Designing a minibinder against acyl carrier protein

The binder covers a mostly helical surface of acyl carrier protein, where exposed leucine, valine and methionine side chains lie among negatively charged aspartates and glutamates. Every structure and binding outcome described here comes from computation, not experiment.

Target sequence: MEVFEEVRDVVVEQLSVAPDAVKIDSKIIEDLGADSLDVVELVMALEEKFGIEIPDSEAEKLISIKDVVTYIENLNKNK

Starting binder, 81 residues: SPPETPEEIVRRMKRYARRYLKVIDDLLEELIEAVRGEDEELSPEEREERIRELIEKLEVVFVKYARFMFRILEELKEALQ

Predicted structure:
């Protein structure tokens, strides 16, 4: 399964949004309606899904779905 | 991947607690500003509504934080069996 699809599944579950509302350029707060608590919980769910630890300094930069997908893909390339 | 060790579970709980406490701290700062009445030009009614909204948001955060921490404590108990 591609990283985008896995991220979309996590976002759908955490934010209770329809899968087709989640696009690569969707902004997590502005477009998907997340508040600051939702963002924290989404980051933790992503860490669990992908078996990673996302430093707080990196988590702050994850504004859009694209940011999340790119971050995870870059971790895979560095392995 | 291998299951988490008890130490890894406790370290994850500590990290997650820090994240929740940051959210709480930020909401409390907003509440301080709203209570002081200096952060915006709001009517008294608008200020009361903002304070109510912040309190309600804090209540939600407290419940979610507690539920999440208890869930992790259960994971820890199972890992220690």
């Amino acid at each position: 399964m591609e990283v985008f699809e896995e991220v979309r599944d996590v976002v759908v579950e955490q934010l209770s949004v329809a899968p087709d509302a989640v696009k690569i350029d969707s902004k997590i707060i502005e477009d998907l309606g997340a508040d600051s608590l939702d963002v924290v919980e989404l980051v933790m769910a992503l860490e669990e899904k992908f078996g990673i630890e996302i430093p707080d300094s990196e988590a702050e930069k994850l504004i859009s779905i694209k940011d999340v997908v790119t971050y995870i893909e870059n971790l895979n390339k560095n392995k | 991947s291998p299951p988490e060790t008890p130490e890894e579970i406790v370290r994850r709980m500590k990290r997650y607690a820090r994240r929740y406490l940051k959210v709480i701290d930020d909401l409390l700062e907003e509440l301080i500003e709203a209570v002081r009445g200096e952060d915006e030009e709001l009517s008294p009614e608008e200020r009361e509504e903002r304070i109510r909204e912040l309190i309600e948001k804090l209540e939600v955060v407290f419940v979610k934080y507690a539920r999440f921490m208890f869930r992790i404590l259960e994971e820890l108990k199972e890992a220690l069996q």

The binder's first helix presents Arg15, Tyr16, Arg18, Arg19, Tyr20 and Val23 to the target, and its second adds Val61, Lys64 and Phe68. Each candidate mutates the current lead, the best binder so far, which is initially this starting design.

1. With Arg15→Lys/Tyr16→Arg/Tyr20→His introduced, predicted affinity falls. In the current lead, Arg15 forms salt bridges with target Glu47 and Glu53, while both tyrosines rest against target Met44. The candidate cannot be placed reliably, so lost aromatic cover is only a possible cause.

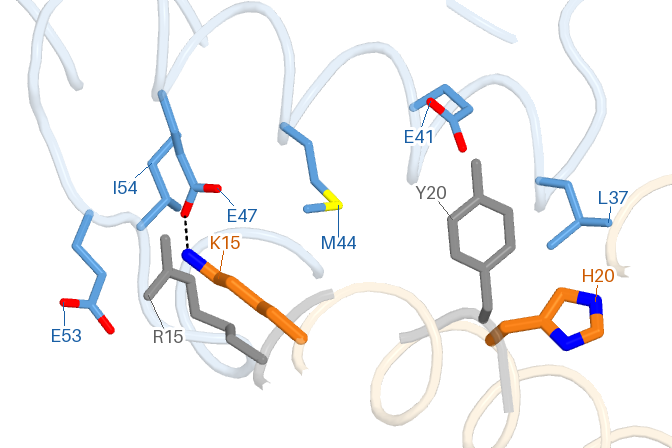
Tyr20→His and Arg15→Lys near target Leu37, Glu41, Met44, Glu47 and Glu53, with old side chains gray, new ones orange and target residues blue. Dashes in these pictures mark polar contacts in a single prediction; the text goes by what most predictions agree on, which may be fewer bonds.

2. The Tyr20→Glu/Lys57→Glu/Phe68→Ile candidate is predicted to be far less able to bind. Tyr20 hydrogen-bonds to target Glu41 and, like Phe68, touches target Met44; Lys57 has no steady partner. No dependable new arrangement emerges, but added glutamates plausibly repel this acidic surface.

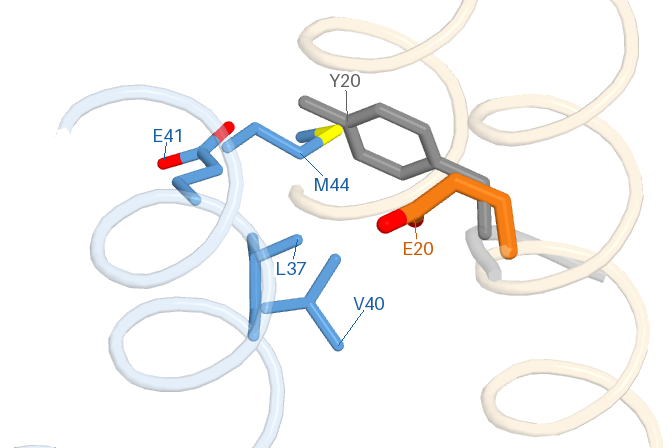
Tyr20→Glu, overlaid on the earlier pose, beside target Leu37, Val40, Glu41 and Met44.

3. The binder is altered by Arg19→Asp/Lys57→Tyr/Lys64→Val. Its modelled grip loosens greatly, and its placement becomes uncertain. The mutations remove the positive groups pairing Arg19 with target Glu47 and Asp56, and Lys64 with target Glu41, though their individual costs cannot be separated.

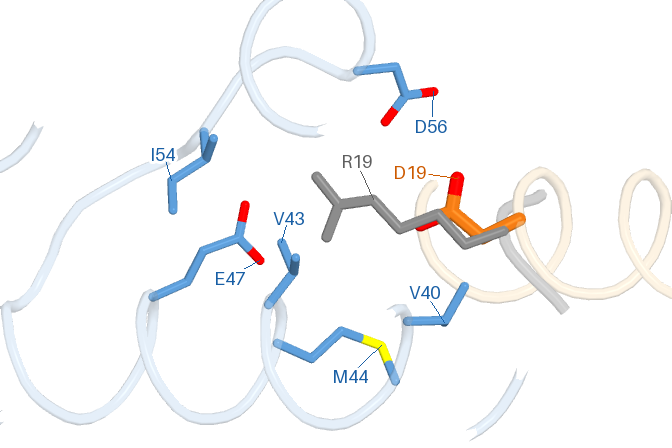
Arg19→Asp, overlaid on the earlier pose, near target Met44, Glu47 and Asp56.

4. The Arg19→Asn candidate's computed affinity is far lower than the current lead's. Besides its salt bridges, Arg19 lies against target Met44 and hydrogen-bonds to the backbone of target Ile54. The new contacts are unresolved, but short, neutral asparagine probably cannot span these partners.

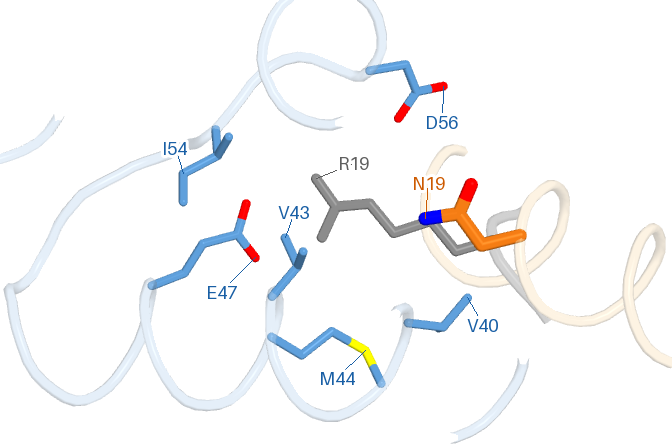
Arg19→Asn with target Met44, Glu47, Ile54 and Asp56.

5. Here Val23→Ser lowers predicted binding. Val23 makes a hydrophobic contact with target Val40. Smaller, polar serine presumably covers that spot poorly, although there is no trustworthy structure to confirm it.

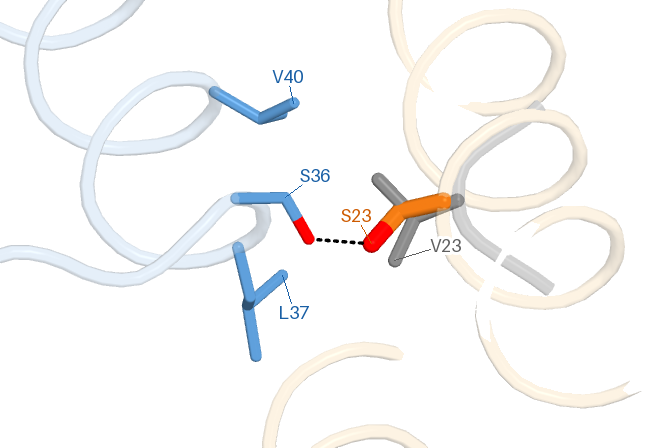
Val23→Ser beside target Ser36, Leu37 and Val40.

6. Placed in the current lead, Arg15→Gln/Arg19→Lys/Val23→Phe is predicted to be very unfavorable to binding. Glutamine lacks the charge that paired with target Glu47 and Glu53, lysine offers fewer hydrogen bonds than arginine, and phenylalanine may crowd target Val40. With the geometry unsettled, any could contribute.

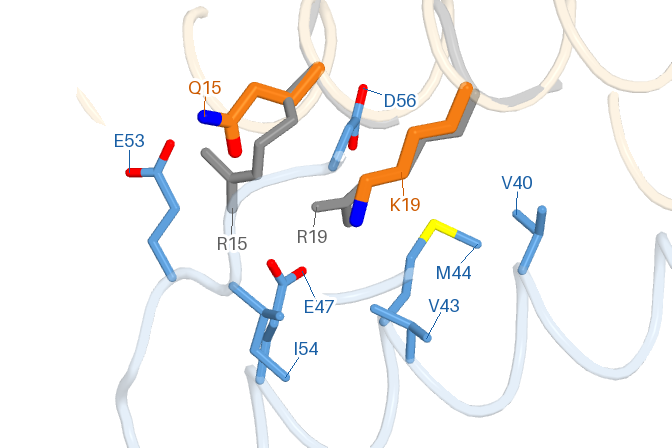
Arg19→Lys and Arg15→Gln, overlaid on the earlier pose, near target Met44, Glu47, Glu53 and Asp56.

7. With Arg18→His introduced, predicted affinity holds about steady. Arginine's salt bridge to target Asp56 disappears and histidine finds no lasting partner, suggesting that this bridge adds little here. The starting design remains the current lead.

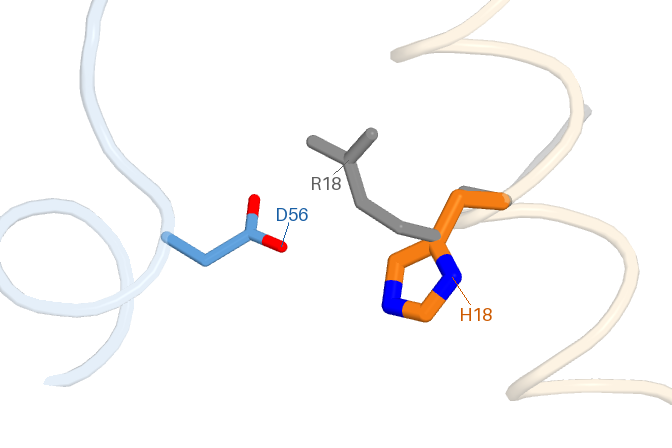
Arg18→His with target Asp56.

8. The Val23→Lys candidate is expected to be less able to bind. Its position on the target is unclear, but charged lysine, like polar serine, probably makes a poor substitute for valine against target Val40.

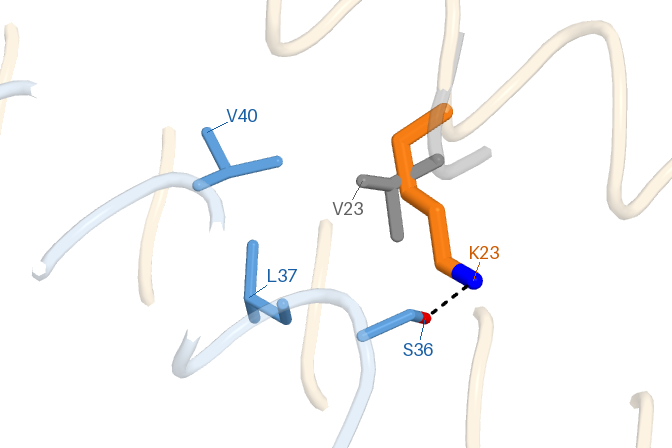
Val23→Lys beside target Ser36, Leu37 and Val40.

9. The binder is altered by Tyr16→His/Arg19→Trp/Lys64→Arg. Its predicted grip tightens greatly, and it becomes the current lead. Trp19 gives up arginine's salt bridges but spreads over target Val40, Val43 and Met44 while hydrogen-bonding to Asp56. His16 retains target Met44 and Glu47 as partners, and Arg64 retains target Leu37 and Glu41. Binder Tyr20 and Val23 also gain contacts with target Val40 and Ser36, respectively. Broader hydrophobic cover may explain the gain, but the credit belongs to the three mutations together.

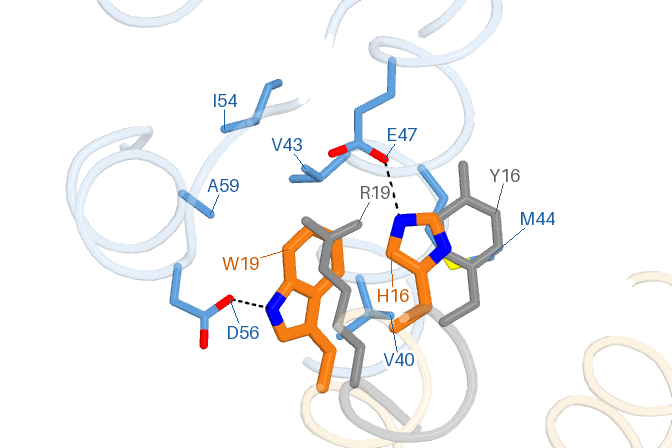
Arg19→Trp and Tyr16→His with target Val40, Val43, Met44, Glu47 and Asp56.

10. Compared with the current lead, Trp19→Phe/Val61→Thr/Arg64→His has much lower computed affinity. Phe19 keeps target Val40 and Met44 but loses Val43 and Asp56. His64 replaces the salt bridge to target Glu41 with a hydrogen bond, while Thr61 still touches target Leu37. Binder Arg15 and Arg18 each lose a salt bridge too, so the damage may be distributed.

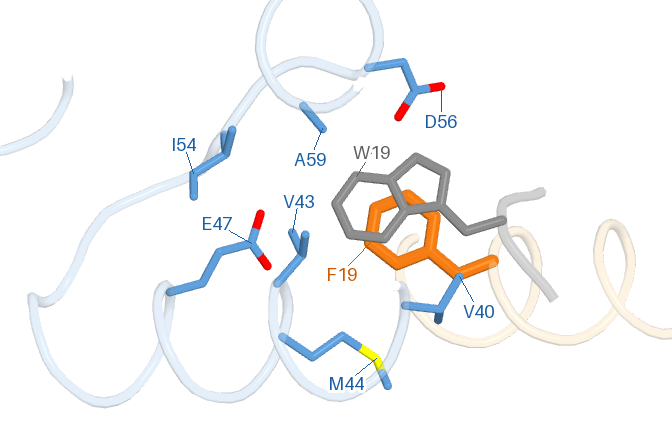
Trp19→Phe among target Val40, Val43, Met44 and Asp56.

11. Here His16→Tyr lowers predicted binding. The restored tyrosine still meets target Met44 and hydrogen-bonds to Glu47, so its own contacts do not explain the decline. Binder Tyr20 loses target Val40, hinting that the larger ring disturbs neighboring packing.

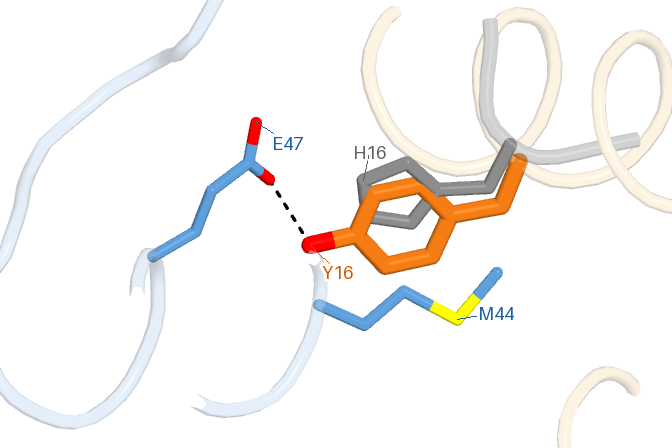
His16→Tyr beside target Met44 and Glu47.

12. In the model, Arg15→Gln/Tyr20→Lys/Val23→Glu seems strongly unfavorable to binding. The current lead uses Tyr20 and Val23 to cover target Leu37 and its neighbors, and Arg15 to pair with target Glu47 and Glu53. No reliable complex results; plausibly, charge is added where packing is needed and removed where it helps.

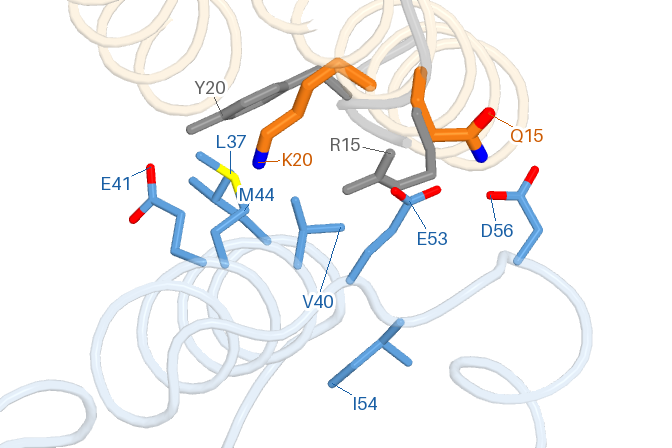
Arg15→Gln and Tyr20→Lys, overlaid on the earlier pose, near target Leu37, Glu41, Met44 and Glu53.

13. With Trp19→Phe introduced alone, predicted affinity falls sharply. Phenylalanine touches target Val40, Met44 and Glu47, but loses Val43 and the hydrogen bond to Asp56. New salt bridges elsewhere, to target Glu48 and Asp38, do not compensate. Tryptophan's larger ring and its NH donor probably both matter.

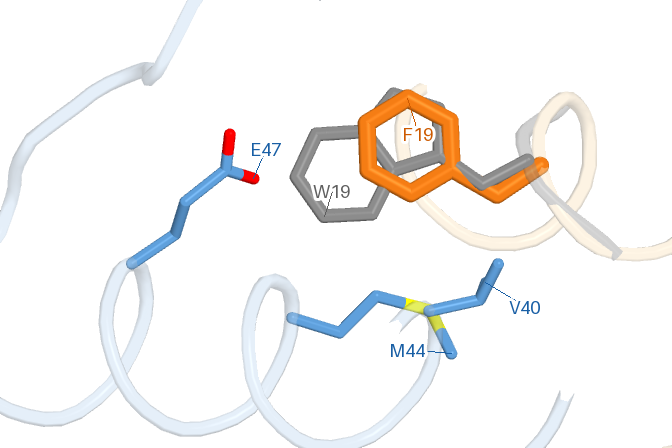
Trp19→Phe, with the old binder overlaid on the new pose, near target Val40, Met44 and Glu47.

14. The Trp19→Lys candidate is predicted to be less able to bind. Lysine lies along target Val40 and Met44 and forms a salt bridge with Asp56, but misses Val43. Its penalty is milder than phenylalanine's, suggesting that this position benefits from a polar link to target Asp56 as well as packing.

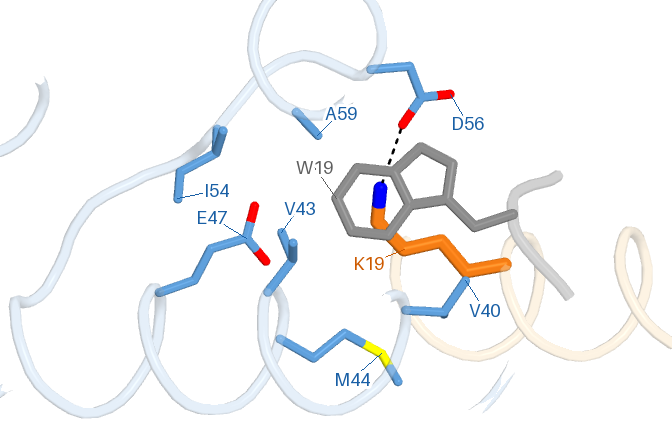
Trp19→Lys among target Val40, Val43, Met44 and Asp56.

15. The binder is altered by Arg15→Val/His16→Ala/Tyr20→Arg. Its computed grip is much looser, with no convincing placement. Valine and alanine cannot reproduce the old polar bonds to target Glu47, and arginine replaces a ring that covered target Leu37, Val40 and Met44. Both kinds of loss may contribute.

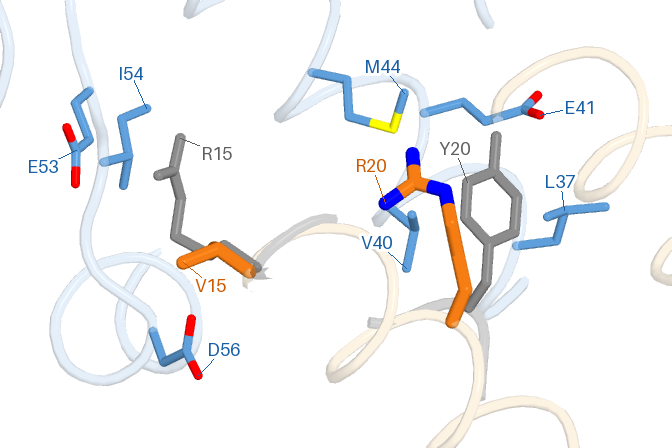
Tyr20→Arg and Arg15→Val, overlaid on the earlier pose, near target Leu37, Val40, Met44 and Glu53.

16. The Val61→Ala candidate's predicted affinity is higher, making it the current lead. Valine rests against target Leu37, whereas alanine only grazes it, and binder Arg64 gains a salt bridge to target Asp38. The smaller side chain may let the second helix settle more favorably, although the same bridge also appears in candidates that fare poorly.

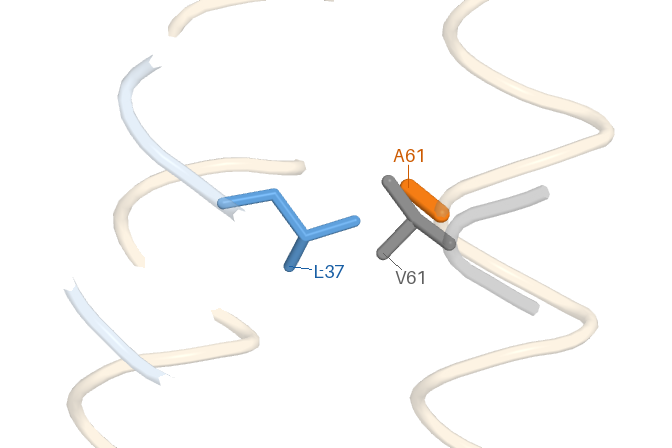
Val61→Ala beside target Leu37.

17. Here His16→Ser/Arg18→Lys/Phe68→Leu greatly lowers predicted binding. His16 and Phe68 both contact target Met44, and smaller replacements may leave it exposed, though the new structure is uncertain. Position 18, which pairs with target Asp56, tolerates histidine in candidate 7 and seems a less likely cause.

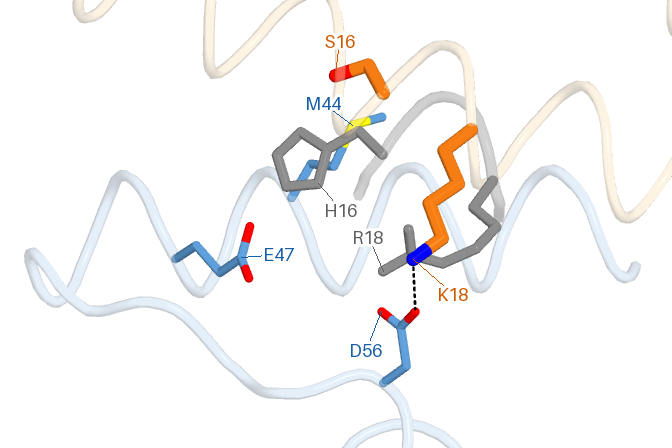
His16→Ser and Arg18→Lys with target Met44, Glu47 and Asp56.

18. Placed in the current lead, Asp39→Val seems inconsequential for modelled binding. This binder loop position makes no steady target contact with either side chain, which fits the outcome. The mutation is not carried forward.

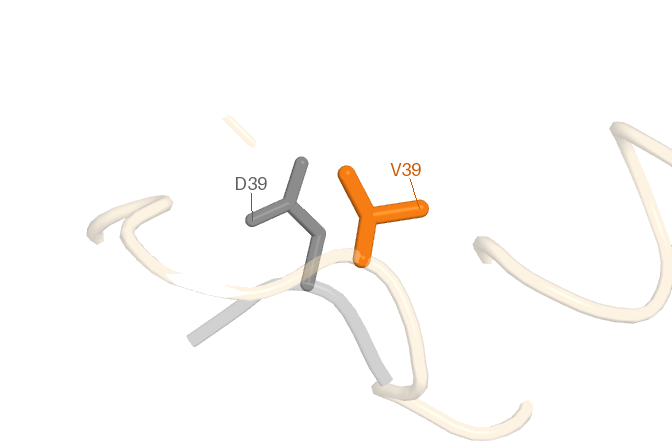
Asp39→Val, with no target residue close enough to draw.

19. With Val23→Ala/Ile32→Leu/Lys57→Arg introduced, predicted affinity falls. Ala23 still touches target Ser36 and Leu37, position 32 still has no steady target partner, and Arg57 gains a salt bridge to target Asp35. These contacts do not explain the decline, though alanine offers less hydrophobic surface than valine.

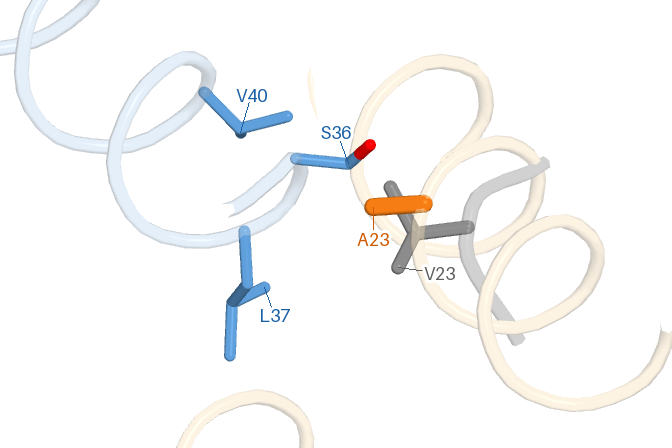
Val23→Ala beside target Ser36, Leu37 and Val40.

The best design overall is candidate 16, carrying Tyr16→His/Arg19→Trp/Val61→Ala/Lys64→Arg. Its interface is modelled with confidence, and it is predicted to bind far better than the starting design.

Final sequence: SPPETPEEIVRRMKRHARWYLKVIDDLLEELIEAVRGEDEELSPEEREERIRELIEKLEVAFVRYARFMFRILEELKEALQ

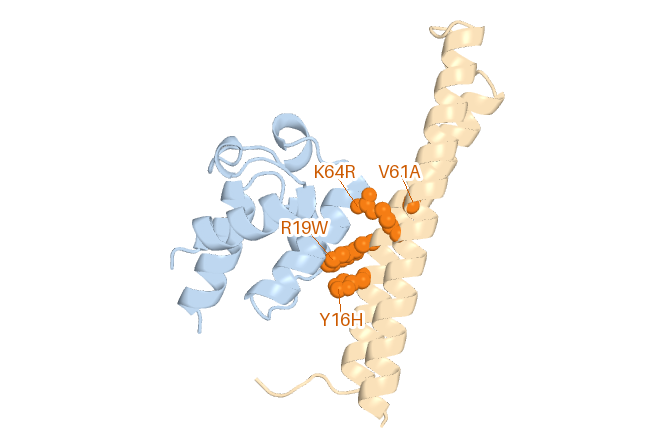
The final complex, with the target pale blue, the binder pale orange and side chains that differ from the start as orange spheres.

The predictions favor a binder that covers target Leu37, Val40, Val43 and Met44 with rings that also hydrogen-bond to the surrounding acids. The clearest preference is tryptophan at binder position 19, which in the final design touches target Val40, Val43, Met44 and Ala59 and bonds to Asp56. Binder His16, preferred over tyrosine, combines packing with a bond to target Glu47, and binder Tyr20 does likewise with target Glu41.

Around this center, the favored binder has moderately sized, nonpolar Val23, small Ala61, and Phe68 against target Met44. Positive side chains meet the acidic rim: Arg15 pairs with target Glu47 and Glu53, and Arg64 with target Asp38 and Glu41, while Arg18 appears less important. Binder positions 15, 20, 64 and 68 change only in combinations, so their individual preferences are less certain. The predictions disfavor short or purely nonpolar replacements at 19, polar or charged ones at 23, and combinations that strip away aromatic cover or bring negative charge to this acidic surface.